# Shaping a minibinder for a Pedobacter response regulator

The target is a response regulator from Pedobacter, possibly a single domain of it.

Target sequence: MRKEIFLIDDDEYSLFINREIIAEHTDLPIKCFNSGIRGLEYLQSEQSVEQVLLFLDLNMPQMNGWEVLEAISSLDTKTGIQVYILSSSVDIKDQLRAQDHNLVKEYILKPLESEVAKNILT

Starting binder: MSFLKTLIRIAKKALKEAKKASKSGKPYITFSGKVYDASDYIKFLTDAFEYYVFKYFSKDVREELLKLLQ

Backbone model:
Amino acid sequence: MRKEIFLIDDDEYSLFINREIIAEHTDLPIKCFNSGIRGLEYLQSEQSVEQVLLFLDLNMPQMNGWEVLEAISSLDTKTGIQVYILSSSVDIKDQLRAQDHNLVKEYILKPLESEVAKNILT
Amino acid sequence: MSFLKTLIRIAKKALKEAKKASKSGKPYITFSGKVYDASDYIKFLTDAFEYYVFKYFSKDVREELLKLLQ
Repeated sequence: MRKEIFLIDDDEYSLFINREIIAEHTDLPIKCFNSGIRGLEYLQSEQSVEQVLLFLDLNMPQMNGWEVLEAISSLDTKTGIQVYILSSSVDIKDQLRAQDHNLVKEYILKPLESEVAKNILT
Repeated sequence: MSFLKTLIRIAKKALKEAKKASKSGKPYITFSGKVYDASDYIKFLTDAFEYYVFKYFSKDVREELLKLLQ
């Protein structure tokens, strides 16, 4: 089974730090996208990946994390996608919205703690 | 405190690797496809850790962490 980890976040510092933390706990391939559009384009074009763990930021320009999540729900793909929201938002409305979404496994407040990454990936 | 230990570990590893790459003259390429020479990459790392240090830690902790990047 080909399983990969995707990070979507427009902040290059967040991409770097979160990638390094995640890489400490897994040998799975990790792909980073600095926009929701680029992440979606890859998911639509790439058919060899069977499972994706997606770490998804909410607050992004052009296409925010909620719009990415909606687009993923409509994708014509066989890829199994599990979403971990990784966001600075403490708004309870965002947390409740995430709880109601069938693709979302967890709402993680930034910063990503190494122990949280370990628990997800092991 | 757990995130502080994680930041220190990542900072030390990344800076050691960047300084080694600087001595060898090899460019560093991120997974996002961006190409850095070693000095640009050291600046990127410094800026990234300063961002996190200022966002999450007190002045005294920030000063100690920034010394580790020297």

Nothing here was measured: all structures and effects on binding are a model's predictions.

## Step 1: D47E + A48Y

What happens when two neighbors in the binder's second helix grow?

Result: The variant is inferior by the score. Asp47 and Ala48 both lay against target Tyr13, and the model can no longer place the binder reliably. Crowding is plausible, but either replacement could be responsible.

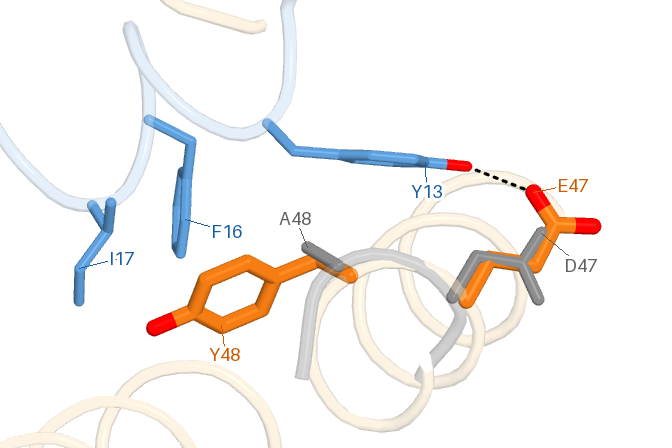
D47E + A48Y near target Tyr13, Phe16 and Ile17, with old side chains gray, new ones orange and target residues blue. In every panel, a dashed line is a polar contact in that particular model; the text counts only contacts that most of the models share.

## Step 2: Y52W

How does a larger ring fare at position 52, in the same helix?

Result: It is predicted to be neutral, so the parent, the best design so far, stays. Tyr52 touched target Tyr13 and Ile17, whereas tryptophan touches Ser14 and Ile17, apparently an even trade.

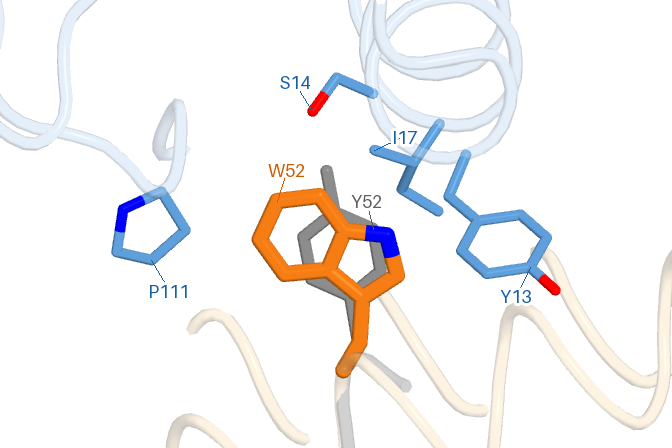
Y52W with target Tyr13, Ser14, Ile17 and Pro111.

## Step 3: Y56K

What does lysine do at position 56, further along that helix?

Result: The replacement is predicted to be deleterious. Tyr56 rested on target Pro111, and the variant has no dependable pose. A flat ring probably suits proline better than a flexible, charged chain does.

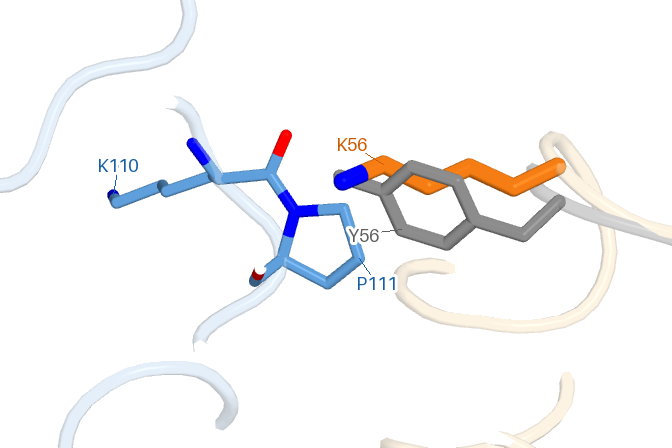
Y56K, overlaid on the parent's pose, with target Lys110 and Pro111.

## Step 4: F3Y + Y51M

What follows from adding a hydroxyl in the first helix and removing a ring from the second?

Result: By the score, the pair is inferior. Binder residue 3 moves from target Pro111 to Ile21 and Glu113, while Met51 keeps tyrosine's contact with target Tyr13. Other contacts shift too, and binder Lys34 loses its salt bridge to target Glu12. The two effects cannot be separated.

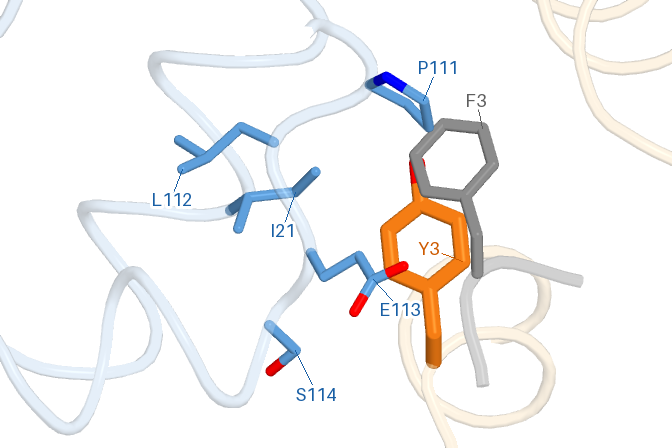
F3Y with target Ile21, Pro111, Leu112, Glu113 and Ser114.

## Step 5: Y41R + F44L

What if two rings in the second helix become arginine and leucine?

Result: The model predicts a deleterious effect and finds no reliable pose. Tyr41 only grazed target Phe16, whereas Phe44 covered Glu12, Tyr13 and Phe16. Phe44 had more to lose, though this pair cannot establish blame.

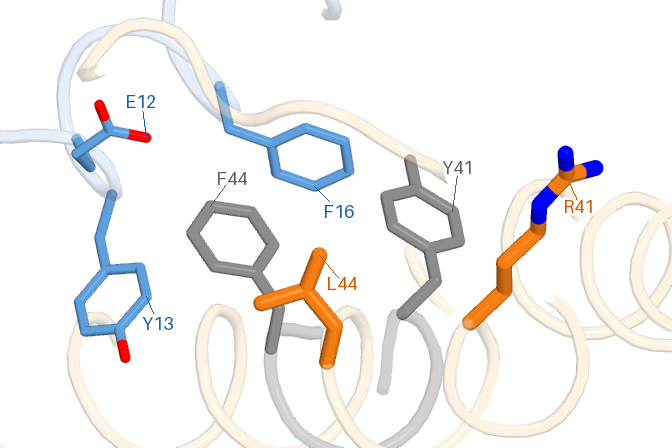
Y41R + F44L with target Glu12, Tyr13 and Phe16.

## Step 6: K34I

How does isoleucine compare with lysine in the binder's second strand?

Result: The score is about level, and the parent stays. A salt bridge to target Glu12 becomes simple packing against it, suggesting that this charge pair contributes little.

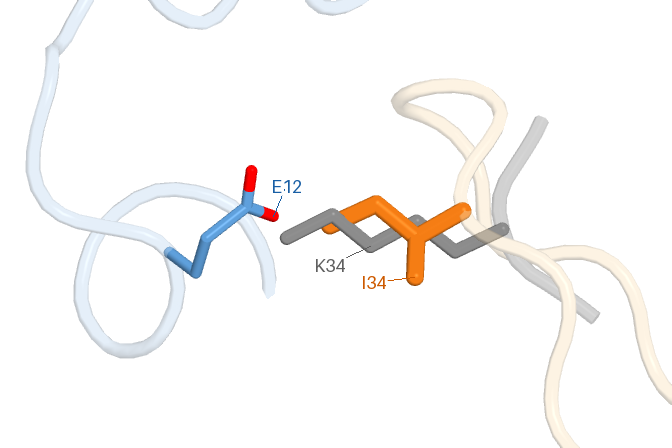
K34I with target Glu12.

## Step 7: Y52K + Y56I

What happens when two second-helix tyrosines are replaced together?

Result: This variant is far inferior by the score. The rings covered target Tyr13, Ile17 and Pro111, and without them the binder's placement is uncertain. Lost nonpolar surface is a likely cause, with each replacement's share unknown.

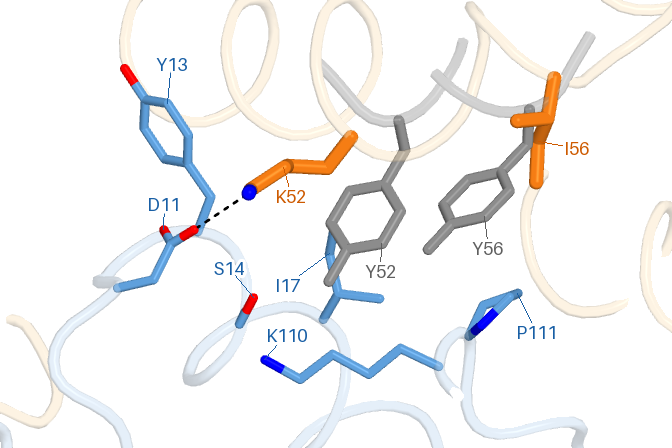
Y52K + Y56I with target Asp11, Tyr13, Ser14, Ile17, Lys110 and Pro111.

## Step 8: F44S

What does serine do at position 44 of the second helix?

Result: It is predicted to be strongly deleterious, leaving no trustworthy pose. Small, polar serine presumably cannot fill the space that phenylalanine occupied against target Glu12, Tyr13 and Phe16.

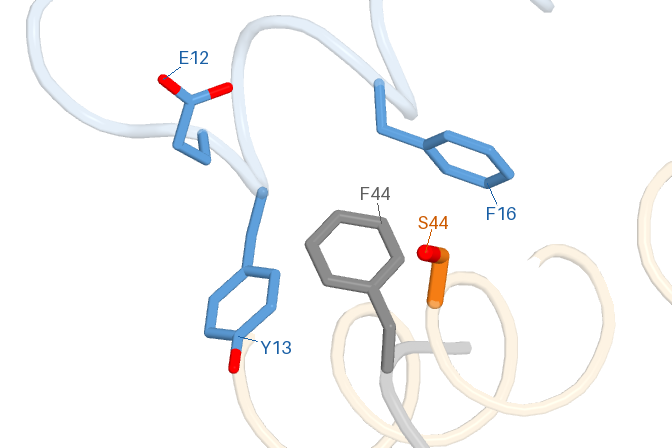
F44S with target Glu12, Tyr13 and Phe16.

## Step 9: S2H

How does histidine fare at the start of the first helix?

Result: The predicted effect is neutral, and the parent is kept. Both side chains merely brush target Glu113. Binder Lys34 loses its bridge to target Glu12, again at no evident cost.

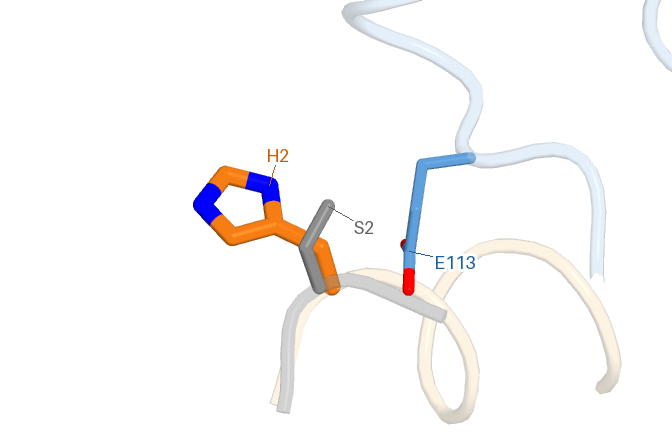
S2H with target Glu113.

## Step 10: K13R

What comes of swapping one positive side chain for another in the first helix?

Result: The variant is superior by the score and becomes the parent. Lys13 had no steady contact, but Arg13 forms salt bridges with target Glu20 and Glu24. Arginine's broad, charged tip likely helps it span both. Binder Ala14 also gains contact with target Phe16.

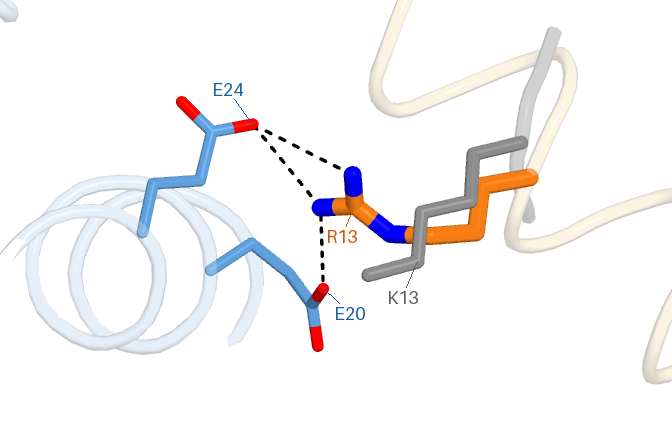
K13R with target Glu20 and Glu24.

## Step 11: Y56I

What does isoleucine alone do at position 56 of the second helix?

Result: The prediction is deleterious. In this parent Tyr56 lies on target Lys110 and Pro111, while isoleucine makes no steady contact, and binder Ala14 leaves target Phe16. Being nonpolar seems insufficient here.

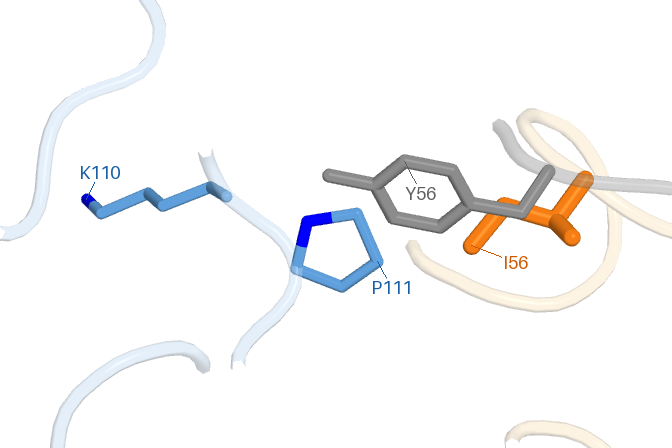
Y56I with target Lys110 and Pro111.

## Step 12: A48M

How does methionine compare with alanine at position 48 of the second helix?

Result: Predicted to be beneficial, it is carried forward. Alanine touched only target Tyr13, while Met48 reaches Phe16 too. Binder Tyr52 gains hydrogen bonds to the target backbone at Tyr13 and Ser14, although Ile10 and Asp47 each lose a contact. Flexible methionine may fit where the rigid tyrosine of step 1 could not, but that step also changed Asp47.

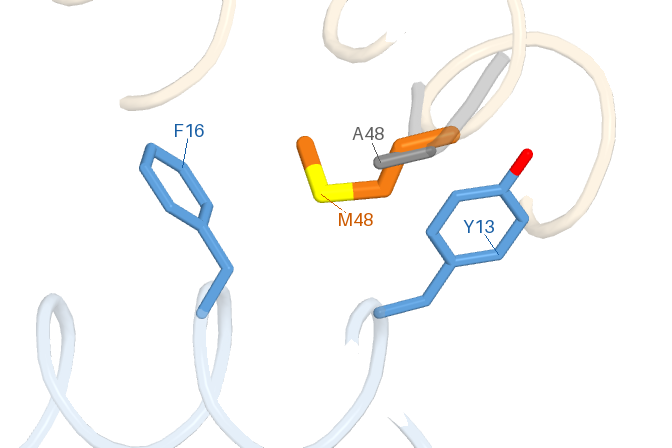
A48M with target Tyr13 and Phe16.

## Step 13: Y56K

What does lysine at position 56 do in the current parent?

Result: It is again inferior by the score. Lys56 keeps tyrosine's contact with target Pro111, but binder Tyr52 loses both bonds to the target backbone. The ring at 56 may help seat the whole helix.

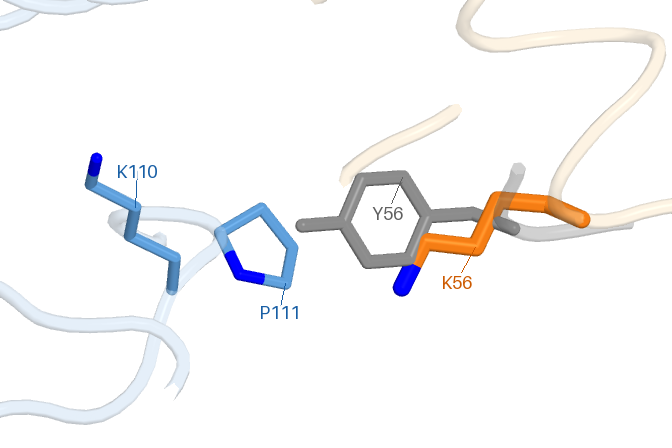
Y56K with target Lys110 and Pro111.

## Step 14: Y51K

And lysine at position 51 of that helix?

Result: A strongly deleterious effect is predicted. Lysine still touches target Tyr13, as tyrosine did, while contacts elsewhere rearrange, with binder Ile10 leaving target Ile17. These shifts do not clearly explain so large a drop.

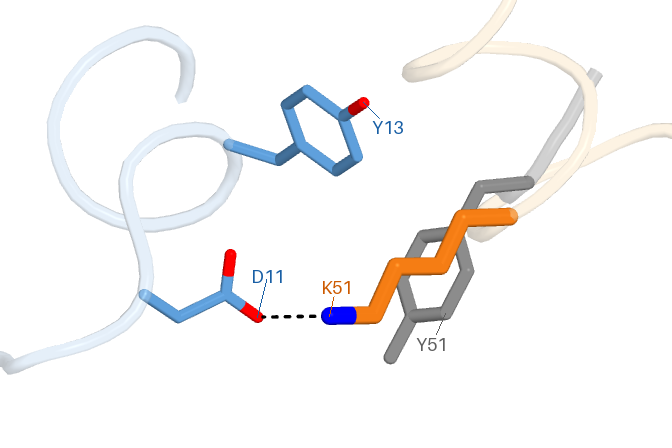
Y51K with target Asp11 and Tyr13.

## Step 15: I10E

What happens with glutamate at position 10 of the first helix?

Result: The score marks it as far inferior, and no convincing pose emerges. Ile10 nestled against target Ile17, Glu20 and Ile21. Glutamate would probably bury a charge among the isoleucines and repel Glu20.

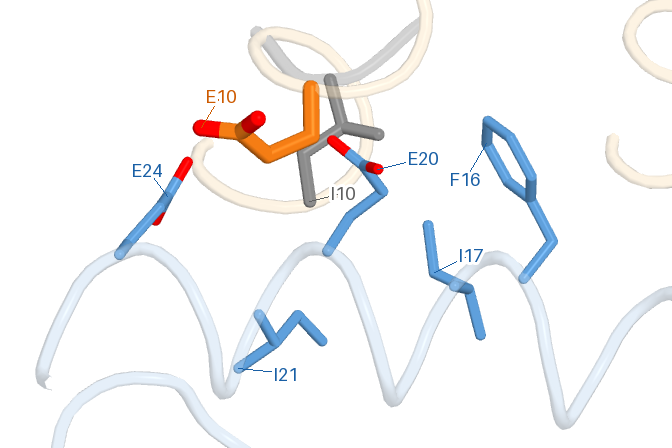
I10E, overlaid on the parent's pose, with target Phe16, Ile17, Glu20, Ile21 and Glu24.

## Step 16: A14N + Y52F

What if the first helix gains an amide while the second loses a hydroxyl?

Result: The pair is predicted to be beneficial and gives the new parent. Asn14 touches target Phe16, as alanine did in this parent, and adds a hydrogen bond to Glu20. Phe52 gives up tyrosine's bonds to the target backbone but stays on Tyr13 and Ile17, so those bonds appear dispensable. Neither replacement can be credited alone.

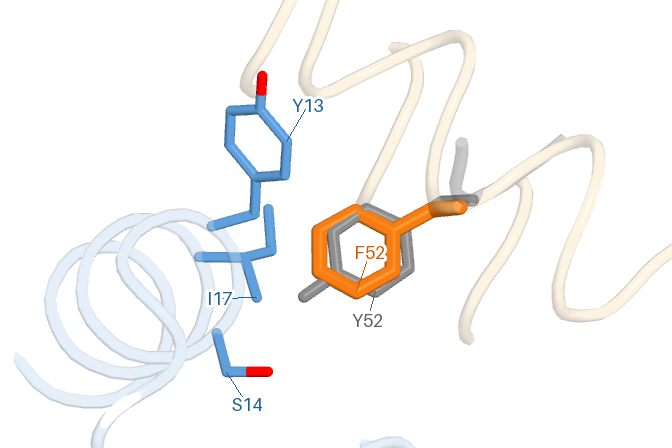
Y52F with target Tyr13, Ser14 and Ile17.

## Step 17: F3Y

How does tyrosine at position 3 of the first helix fare by itself?

Result: It is inferior by the score. The ring keeps target Pro111 but trades Ile17 for Leu112, and the backbone hydrogen bond to Glu113 remains. The hydroxyl may suit this nonpolar patch poorly, consistent with the ring's shift in step 4.

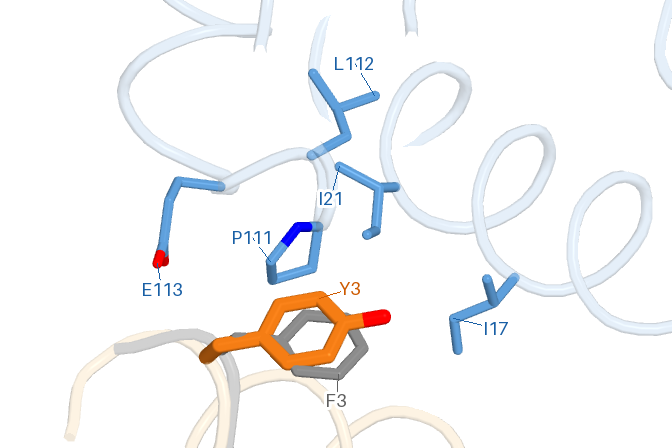
F3Y with target Ile17, Ile21, Pro111, Leu112 and Glu113.

## Step 18: S32T + K59E

What follows from a loop replacement plus a charge reversal in the third helix?

Result: Together they are predicted to be neutral and are not kept. Ser32 grazed target Glu12, and threonine also grazes Cys32. Residue 59 has no steady contact either way, so both positions seem peripheral.

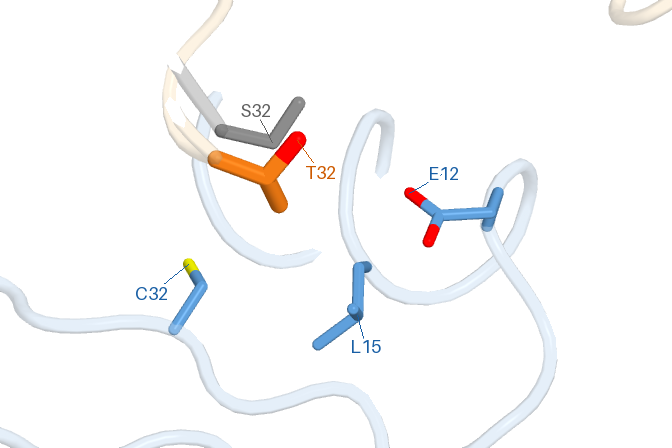
S32T with target Glu12, Leu15 and Cys32.

## Step 19: Y51H

What does histidine do at position 51 of the second helix?

Result: The score is essentially unchanged, so the parent stands. Histidine loses tyrosine's hydrogen bond and packing with target Asp11 but stays on Tyr13. Compared with lysine, this suggests that a ring matters more than that bond.

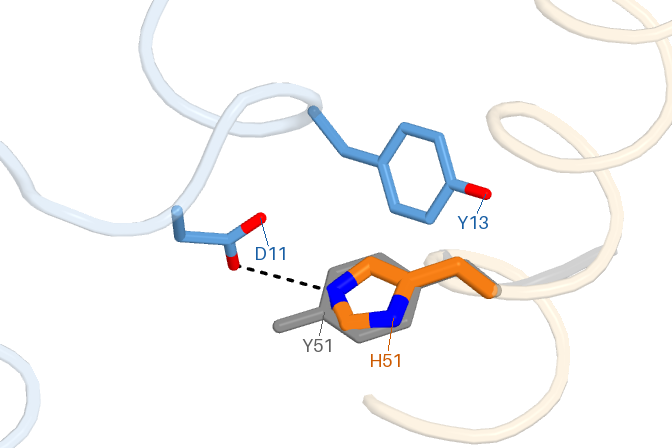
Y51H with target Asp11 and Tyr13.

## The resulting design

The best design comes from step 16 and carries K13R + A14N + A48M + Y52F. It is far superior to the start by the score, with a confidently predicted interface.

Final binder: MSFLKTLIRIAKRNLKEAKKASKSGKPYITFSGKVYDASDYIKFLTDMFEYFVFKYFSKDVREELLKLLQ

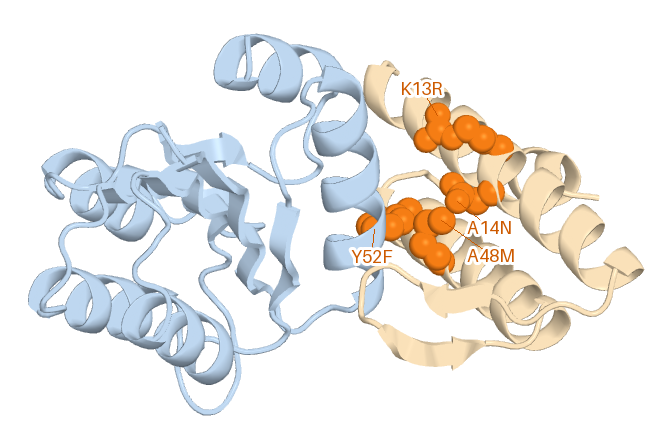
The final complex, with the target pale blue, the binder pale orange and side chains that differ from the start as orange spheres.

## What this target wants

The predictions favor nonpolar cover over the target's helical Tyr13, Phe16, Ile17 and Ile21. The binder supplies it with Ile10, Phe44, a flexible Met48 and aromatic rings at 51 and 52, where some variation is tolerated. At target Pro111, the predictions prefer binder Phe3 and Tyr56.

Target Glu20 and Glu24 are best met by binder Arg13, with Arg9 also pairing with Glu24. Binder Asn14 bonds to Glu20 as well, though its predicted benefit was seen only alongside Phe52. The salt bridge to target Glu12 appears optional.

The predictions argue against glutamate at binder position 10, serine at 44, lysine at 51 or 56, isoleucine at 56 and tyrosine at 3.